# Substitutions in a minibinder against a PAS domain S-box-containing protein

The target is a PAS domain S-box-containing protein from Methylobacteriaceae.

Target sequence: MPVRSEEHGPGGIAPGLLQAAVEASGEAILITSAELDEPGPRIEYANPAFTDMTGYELAEVLGRSPRFLQGPRTDRAVLDQLRASLQAGEPARGEAVNYRKDGSTYMVEWLITPVHCGDSQITHWVSAQRDVTDRRGFEDRQSLMVRELHHRVKTLSRRSRPC

Starting minibinder: SRERLILLQITIKILILALRRRYEEFKGGDKKLAKEIKDMIKLLEKAVKEIEKEMKDPSPDGDDDNKYIRELIKEAMDLIDMVRSR

Folding the sequences together gives this model.
């Protein structure tokens, strides 16, 4: 019902241009505030691809830190590397386990880049995210197949093994 | 205005991220398309630097100077759409 099309965004730019860029990207897009100290950056924008991926409604995520998606299986070393990159003001790329609203897991791959106000001060972080769970599951199955074939090579006389 | 320039920078950053994804898809195959994507990323990165400079040292007619950046944004979206349709 409301009516962002009637409000010009900050600085007089119509929200339509940002919306068009988000739609053209085809990605799950997250825009957050800059602050990295506890509780972390706050979500200021998320598109439908993000809410579809995570299972949370927009109203449930706005104003919260994306850290709420993390849980016991999320690799701390990956999170430490991410934190270090953001503290340095650098773009970041990585992947880690996230948790959907229903408690299921997915592997998120992120690309994160800072937005500056001119004097190197960061005002926002922009994130493009993908669910790469199927790629990760495929790679894990391939790794298991290689180990299983290694253990069974001595029982097969054939030179070639199935891929 | 400062807020408008921040929003414009955000818009450009989203497009750069999308183009970088497309570049990874094509850099090992369609080298001509990959070069077009890489060249667009360079133009968008230059536009970001110009926006940052304007925020640091605003000119009196900075608002009117955004036309070429808006055209560049449209061209980037057209390139992304063209790549997606292939």
């Amino acid at each position: 019902m409301p009516v962002r099309s009637e409000e010009h965004g900050p600085g007089g730019i119509a929200p339509g241009l940002l919306q068009a860029a988000v739609e053209a990207s085809g990605e799950a897009i997250l825009i957050t505030s800059a602050e990295l100290d506890e509780p972390g950056p706050r979500i200021e924008y998320a598109n439908p691809a993000f809410t579809d991926m995570t299972g949370y409604e927009l109203a449930e995520v706005l104003g919260r830190s994306p850290r709420f998606l993390q849980g016991p299986r999320t690799d701390r070393a990956v999170l430490d590397q991410l934190r270090a990159s953001l503290q340095a003001g650098e773009p970041a790329r990585g992947e880690a386990v996230n948790y959907r609203k229903d408690g299921s897991t997915y592997m998120v791959e992120w690309l994160i880049t800072p937005v500056h106000c001119g004097d190197s001060q960061i005002t926002h972080w922009v994130s493009a995210q993908r669910d790469v769970t199927d790629r990760r599951g495929f790679e894990d199955r391939q790794s298991l197949m290689v180990r299983e074939l290694h253990h069974r090579v001595k029982t097969l006389s054939r030179r070639s093994r199935p891929c | 205005s400062r807020e408008r320039l921040i929003l414009l920078q955000i818009t450009i950053k989203i497009l750069i991220l999308a183009l970088r994804r497309r570049y990874e898809e094509f850099k090992g195959g369609d080298k001509k398309l990959a070069k077009e994507i890489k060249d667009m990323i360079k133009l968008l990165e230059k536009a970001v630097k110009e926006i940052e400079k304007e925020m640091k040292d605003p000119s009196p007619d900075g608002d009117d100077d955004n036309k070429y950046i808006r055209e560049l944004i449209k061209e980037a979206m057209d390139l992304i759409d063209m790549v997606r349709s292939r």

All structures and effects on binding described here are computational estimates, and none has been measured.

## Step 1: Arg4→Lys

Arg4→Lys comes out level with the parent, here the starting design, in the prediction. Near the start of binder helix 1, Arg4 lies against the target's loop residues Gly12 and Ile13. Lysine keeps the positive charge but makes no persistent contact, which suggests that this packing contributes little. The parent is retained.

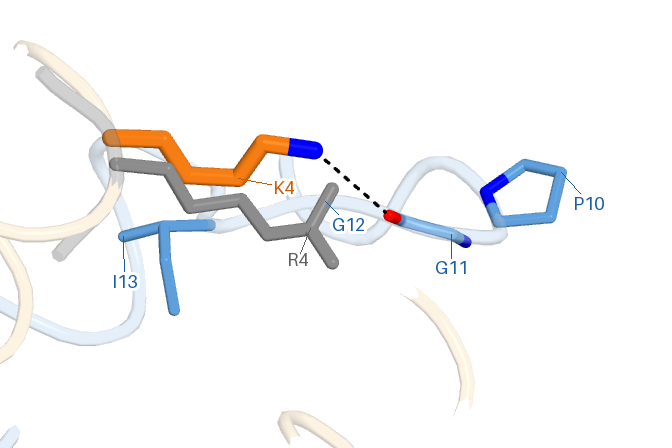
Arg4→Lys beside target Pro10 to Ile13, with the old side chain in gray, the new one in orange and target residues in blue. Each close-up shows one of several predicted models, with close polar atoms joined by dashes; the description keeps to bonds found in a majority of the models.

## Step 2: Arg22→Gly

Replacing Arg22 of helix 1 with glycine leaves the prediction essentially unchanged. The arginine only grazes target Ser25 and Glu27, so there is little to give up. Glycine has no stable contact, and binder Glu52 stops packing against target His116, at no evident cost. The substitution is not kept.

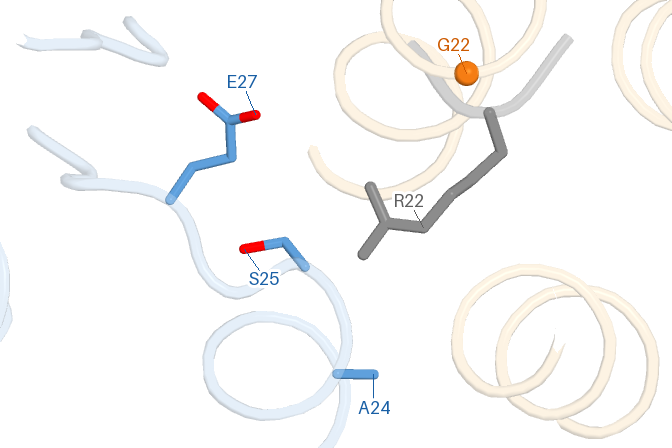
Arg22→Gly with target Ala24, Ser25 and Glu27.

## Step 3: Arg70→Ile

With Arg70→Ile, in helix 3, the design draws level with the parent in the prediction. Isoleucine rests on target Leu17, which arginine merely brushes, while binder Lys56 loses contact with target Gly118. The new hydrophobic pairing is chemically sensible but brings no net advantage, and Arg70 stays.

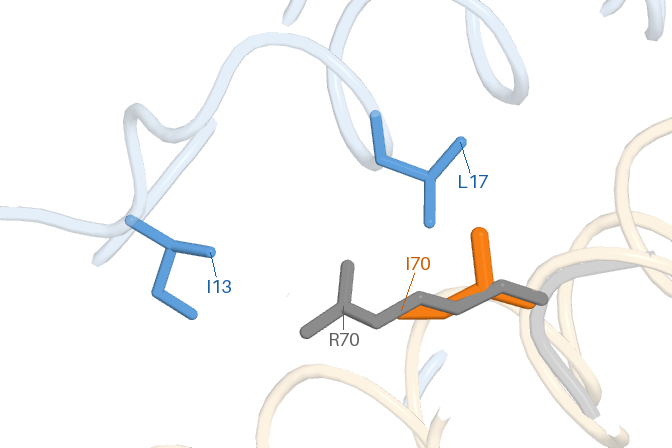
Arg70→Ile with target Ile13 and Leu17.

## Step 4: Arg21→Gln

Arg21→Gln comes out even in the prediction. From helix 1, Arg21 forms salt bridges with target Glu27 and Glu109 and a hydrogen bond to the backbone of Ala128, but also sits near the like-charged Arg130. Glutamine keeps only the packing on target Leu111 and Arg130. Elsewhere, binder Arg22 pairs with target Glu27, and binder Leu17 reaches target Ser127.

These gains and relief from charge repulsion may offset the lost bonds. The parent is unchanged.

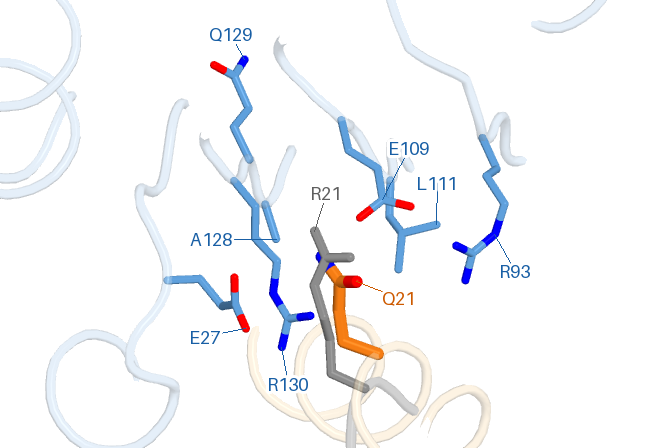
Arg21→Gln among target Glu27, Glu109, Leu111, Ala128 and Arg130.

## Step 5: Lys13→Asp

Lys13→Asp comes out behind in the prediction. Lys13, in helix 1, packs against target Thr113 and donates a hydrogen bond to the backbone of Pro114, whereas aspartate retains only the Thr113 contact. Binder Glu52 also loses its hydrogen bond and packing with target His116, although binder Arg22 gains bonds to target Ser25 and Glu27.

A short, negatively charged side chain may be poorly suited to this strand edge, where backbone carbonyls are exposed. Lys13 is retained.

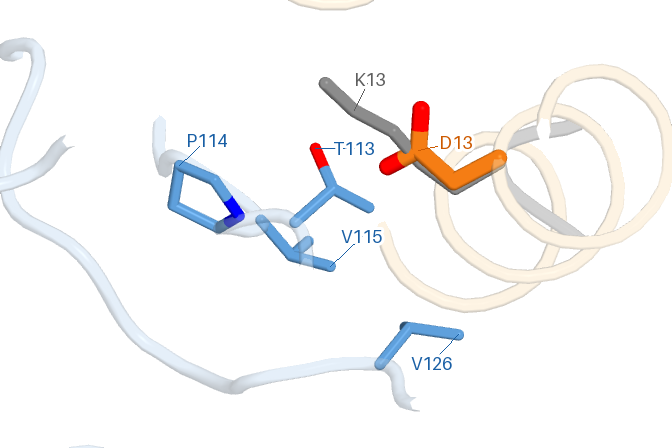
Lys13→Asp with target Thr113, Pro114, Val115 and Val126.

## Step 6: Arg2→Val

The prediction is indifferent to Arg2→Val. At this tip of helix 1, both side chains make only glancing contact with target Cys117. Binder Glu52 again stops packing on target His116 without a penalty, so that contact appears dispensable. The parent carries on.

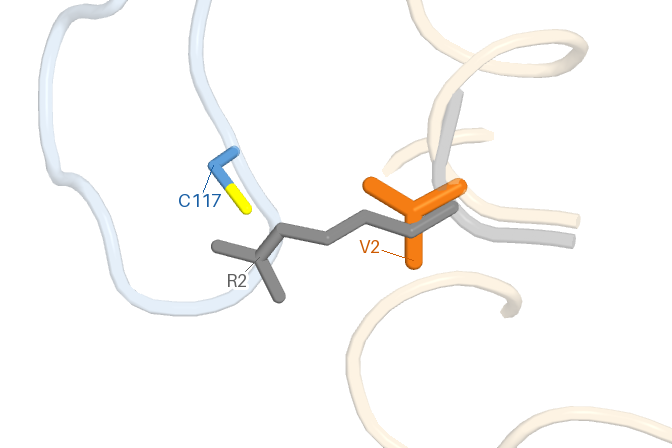
Arg2→Val near target Cys117.

## Step 7: Asp81→Lys

Asp81→Lys comes out ahead in the prediction. Asp81, late in helix 3, has no consistent contact with the target, whereas lysine packs against Ala24 on the target's helix. Its longer aliphatic chain plausibly spans a gap that aspartate cannot. The charge reversal might also suit a region containing target Glu23 and Glu27, though no salt bridge appears. This variant becomes the parent.

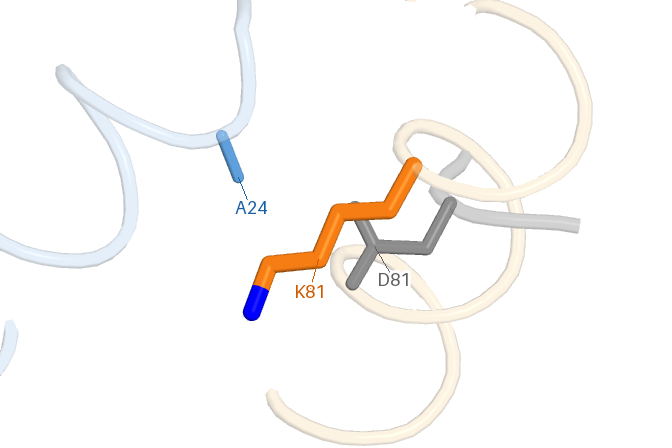
Asp81→Lys with target Ala24.

## Step 8: Ala18→Arg

Ala18→Arg puts the design far behind in the prediction. Ala18, in helix 1, sits against target Ser25. Arginine makes hydrogen bonds to target Ser25 and the backbone of Ala21, packs on Ala24 and forms a salt bridge with Glu27. However, binder Met77 and Lys81 both lose target Ala24, and binder Arg21 loses a hydrogen bond to the backbone of target Glu109.

The likely explanation is crowding: a large residue in a snug site displaces its neighbors, and its own new bonds do not compensate. Ala18 stays.

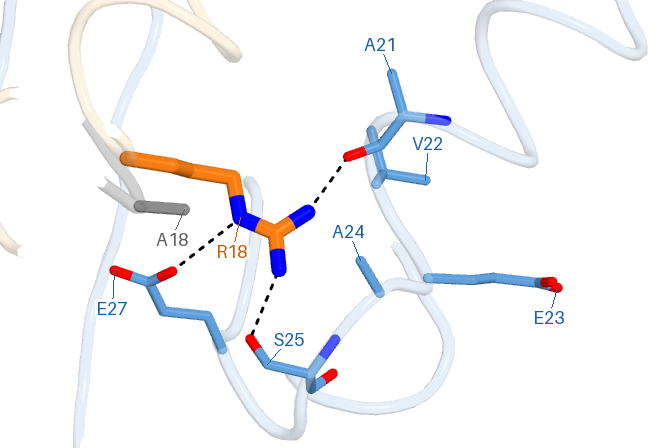
Ala18→Arg with target Ala21 to Ser25 and Glu27.

## Step 9: Gln9→Leu

Gln9→Leu finishes level in the prediction. In helix 1, Gln9 lies against target Val115 and hydrogen-bonds to the backbone of His116. Leucine preserves the packing but cannot make the bond. Either that bond matters little or a more hydrophobic partner for the valine makes up for it. The parent keeps Gln9.

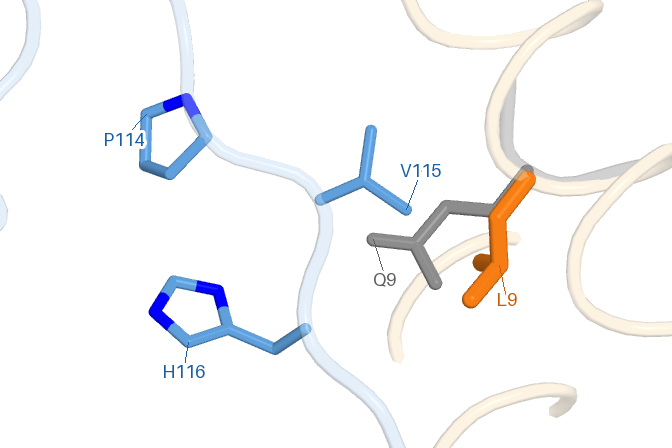
Gln9→Leu with target Pro114, Val115 and His116.

## Step 10: Leu15→Phe

The Leu15→Phe variant comes out behind the parent in the prediction. Both side chains pack from helix 1 onto target Ala21, so the differences lie around them. Binder Ile14 and Ile80 gain contacts with target Ala21 and Ala24, respectively, while binder Met77 loses target Ala20. Target Arg130 loses its salt bridge with binder Glu25, along with its unfavorable proximity to binder Arg22.

This reshuffling suggests that the bulkier ring shifts the binder's seating on the target helix. Leu15 is retained.

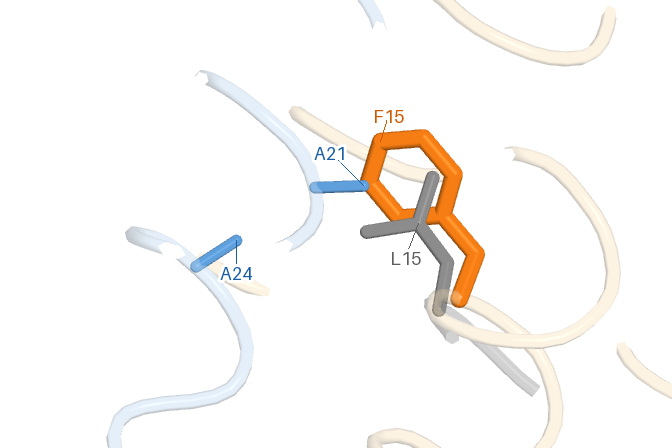
Leu15→Phe with target Ala21 and Ala24.

## Step 11: Lys13→Gln

Lys13→Gln makes no appreciable difference in the prediction. Like aspartate in step 5, glutamine keeps the packing on target Thr113 and loses the hydrogen bond to Pro114. That bond alone therefore cannot readily explain the earlier setback, and aspartate's charge or shortness is the more probable cause. The parent remains as it is.

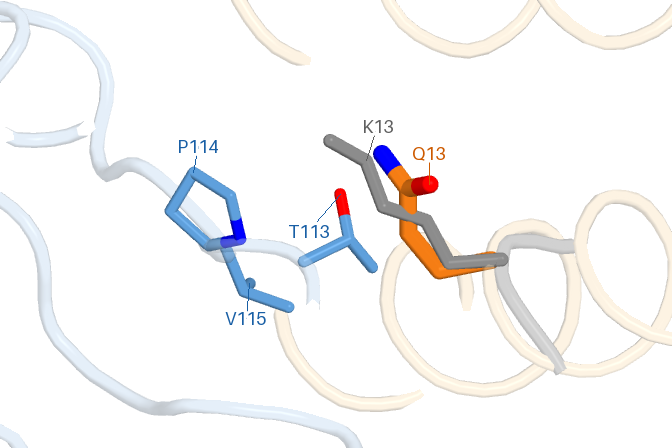
Lys13→Gln with target Thr113, Pro114 and Val115.

## Step 12: Arg4→Gly

Arg4→Gly comes out on a par with the parent in the prediction. In this parent's model, Arg4 has no lasting target contact, and glycine only skims target Ile13. Removing the side chain thus appears to cost nothing, in line with step 1. The substitution is not carried forward.

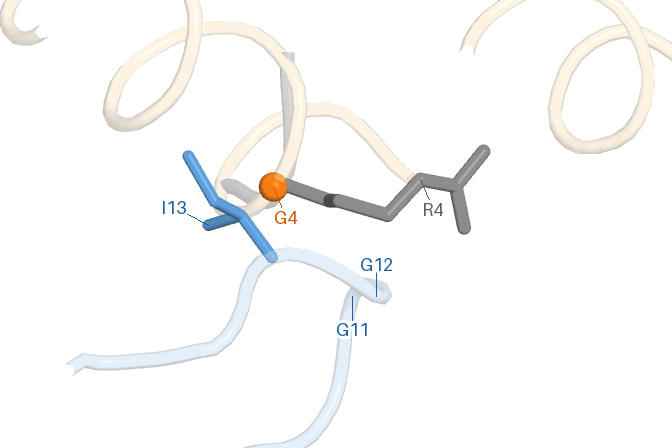
Arg4→Gly with target Gly11, Gly12 and Ile13.

## Step 13: Arg21→Phe

With Arg21→Phe, the design comes out ahead in the prediction. The parent's Arg21 has salt bridges to target Glu27 and Glu109 and hydrogen bonds to the backbones of Glu109 and Ala128, but lies close to the positive Arg130. Phenylalanine trades these polar interactions for broad packing across target Glu27, Glu109, Leu111, Ala128, Gln129 and Arg130. Binder Arg22 takes up a salt bridge with target Glu27.

Glutamine also removes the repulsion and allows the Arg22 pairing, yet only draws level in step 4, albeit on an earlier parent. The advantage therefore probably comes from the flat ring covering target Leu111 and the aliphatic parts of the surrounding side chains. This variant is the new parent.

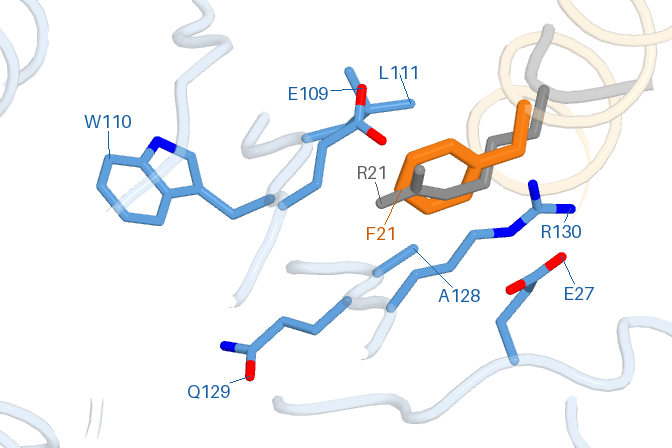
Arg21→Phe among target Glu27, Glu109, Leu111 and Ala128 to Arg130.

## Step 14: Glu3→Gly

The prediction places Glu3→Gly level with the parent. Glu3, at the start of helix 1, rests against target Pro10, and glycine gives up that contact. The proline lies in a glycine-rich and probably mobile loop, where packing may be worth little. Glu3 stays.

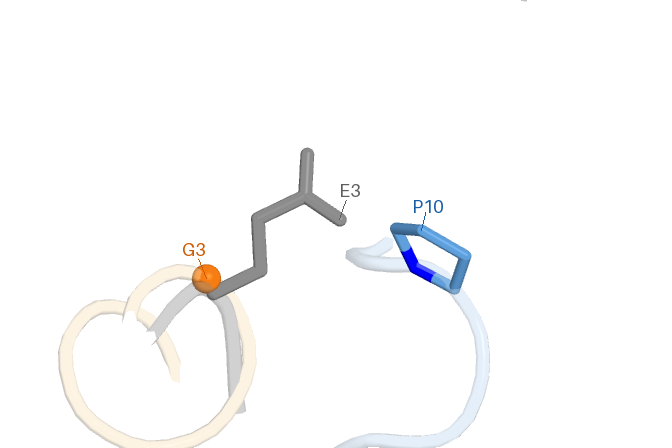
Glu3→Gly with target Pro10.

## Step 15: Glu24→Asp

Shortening Glu24 to aspartate neither helps nor hurts in the prediction. Glu24, in helix 1, both packs against target Arg93 and forms a salt bridge with it. Aspartate keeps the bridge, loses the packing and comes near the like-charged target Glu109. Preserving the charge pair may be sufficient, though no uncharged residue is tested here. The parent is retained.

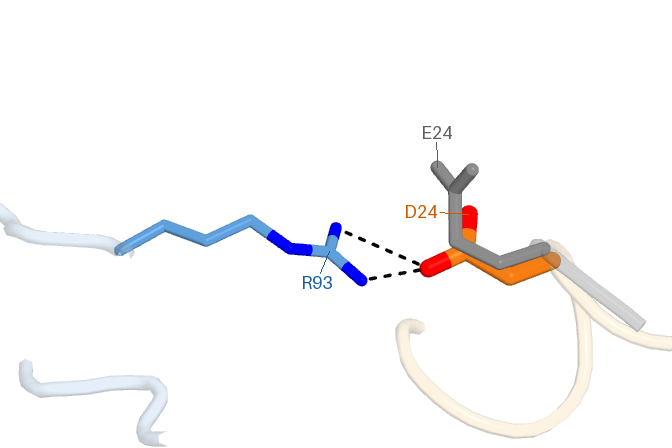
Glu24→Asp with target Arg93.

## Step 16: Arg4→Glu

Arg4→Glu comes out even with the parent in the prediction. Here Arg4 packs on target Gly12 and hydrogen-bonds to its backbone. Glutamate lacks that bond but lies against target Gly12 and Ile13, while binder Thr11 loses contact with target Leu17. With lysine, glycine and glutamate all tolerated, neither charge nor size seems important at binder position 4. Arg4 remains.

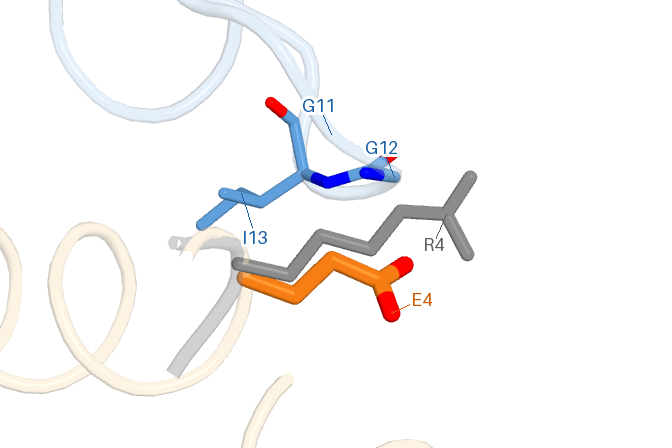
Arg4→Glu with target Gly11, Gly12 and Ile13.

## Step 17: Thr11→Ala

For Thr11→Ala, the prediction shows a tie. Thr11, in helix 1, packs against target Leu17 and Leu18, whereas alanine makes only faint contact with target Leu18 and Ala21. Binder Met77 also loses target Ala21. The contacts do not explain why this thinner packing goes unpenalized. The parent keeps Thr11.

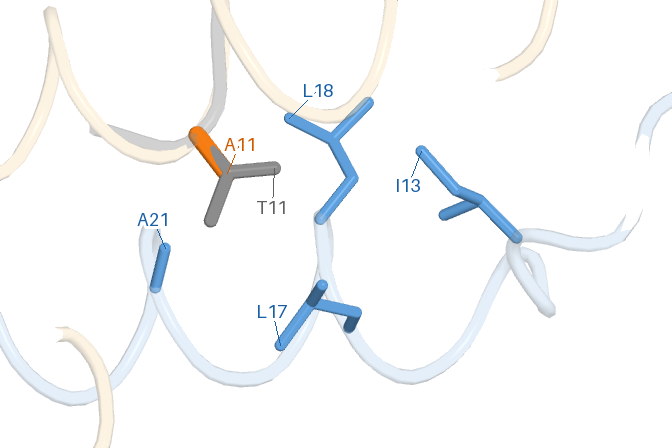
Thr11→Ala with target Ile13, Leu17, Leu18 and Ala21.

## Step 18: Ile14→Val

Ile14→Val keeps pace with the parent in the prediction. Valine is one carbon smaller but still packs from helix 1 against target Val22 and Ile29, and binder Ile10 gains a contact with target Leu18. This hydrophobic site seems to accept either branched side chain. Ile14 is retained.

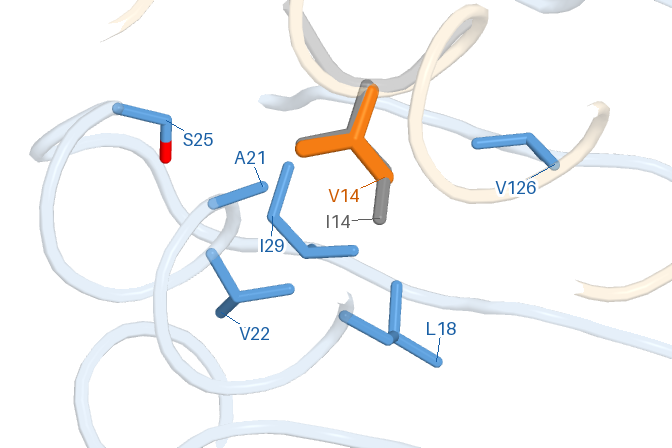
Ile14→Val with target Leu18, Ala21, Val22, Ile29 and Val126.

## The resulting design

The best design is Arg21→Phe/Asp81→Lys. It comes out far ahead of the starting design in the prediction, and its interface is modelled with confidence.

Final sequence: SRERLILLQITIKILILALRFRYEEFKGGDKKLAKEIKDMIKLLEKAVKEIEKEMKDPSPDGDDDNKYIRELIKEAMDLIKMVRSR

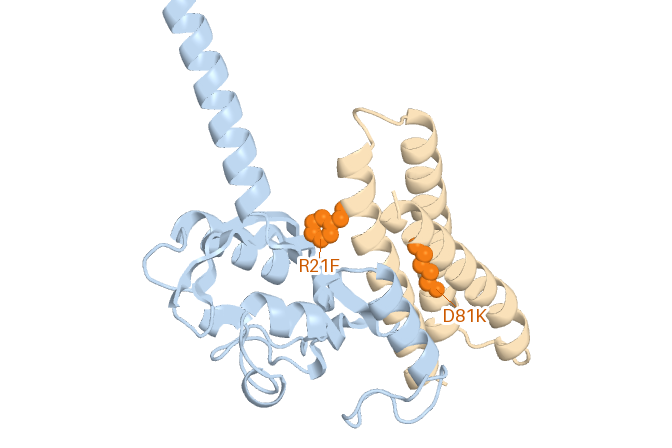
The final complex, with the target in pale blue, the binder in pale orange and the side chains from Arg21→Phe/Asp81→Lys as orange spheres.

## What the predictions favor against this target

The modelled interface centers on binder helix 1, laid between the target's helix and sheet. Binder Ile10 covers target Ile31, Val115 and Val126, binder Ile14 meets target Val22 and Ile29, and binder Leu17 lies across target Leu111, Thr113 and Val126 to Ala128. These sites appear to call for aliphatic side chains, although of these only position 14 is varied. At binder position 21, the predictions favor an aromatic ring over arginine, despite the nearby target glutamates.

Helix 3 lines the target's helix through binder Ile73, Met77, Ile80, Lys81 and Arg84. At binder position 81, lysine, which reaches target Ala24, is preferred to aspartate. At the rim, binder Arg22, Glu24 and Glu25 pair with target Glu27, Arg93 and Arg130, respectively, though the need for these bridges is not established. Binder positions 2 to 4, 9, 11 and 70 tolerate the replacements tried.

The predictions disfavor added bulk against the target's helix: binder position 18 is best left small, and position 15 does better with leucine than phenylalanine. Binder position 13 accepts lysine or glutamine, but aspartate is best avoided. Overall, they favor packing that fits the available space over new polar bonds that disturb neighboring contacts.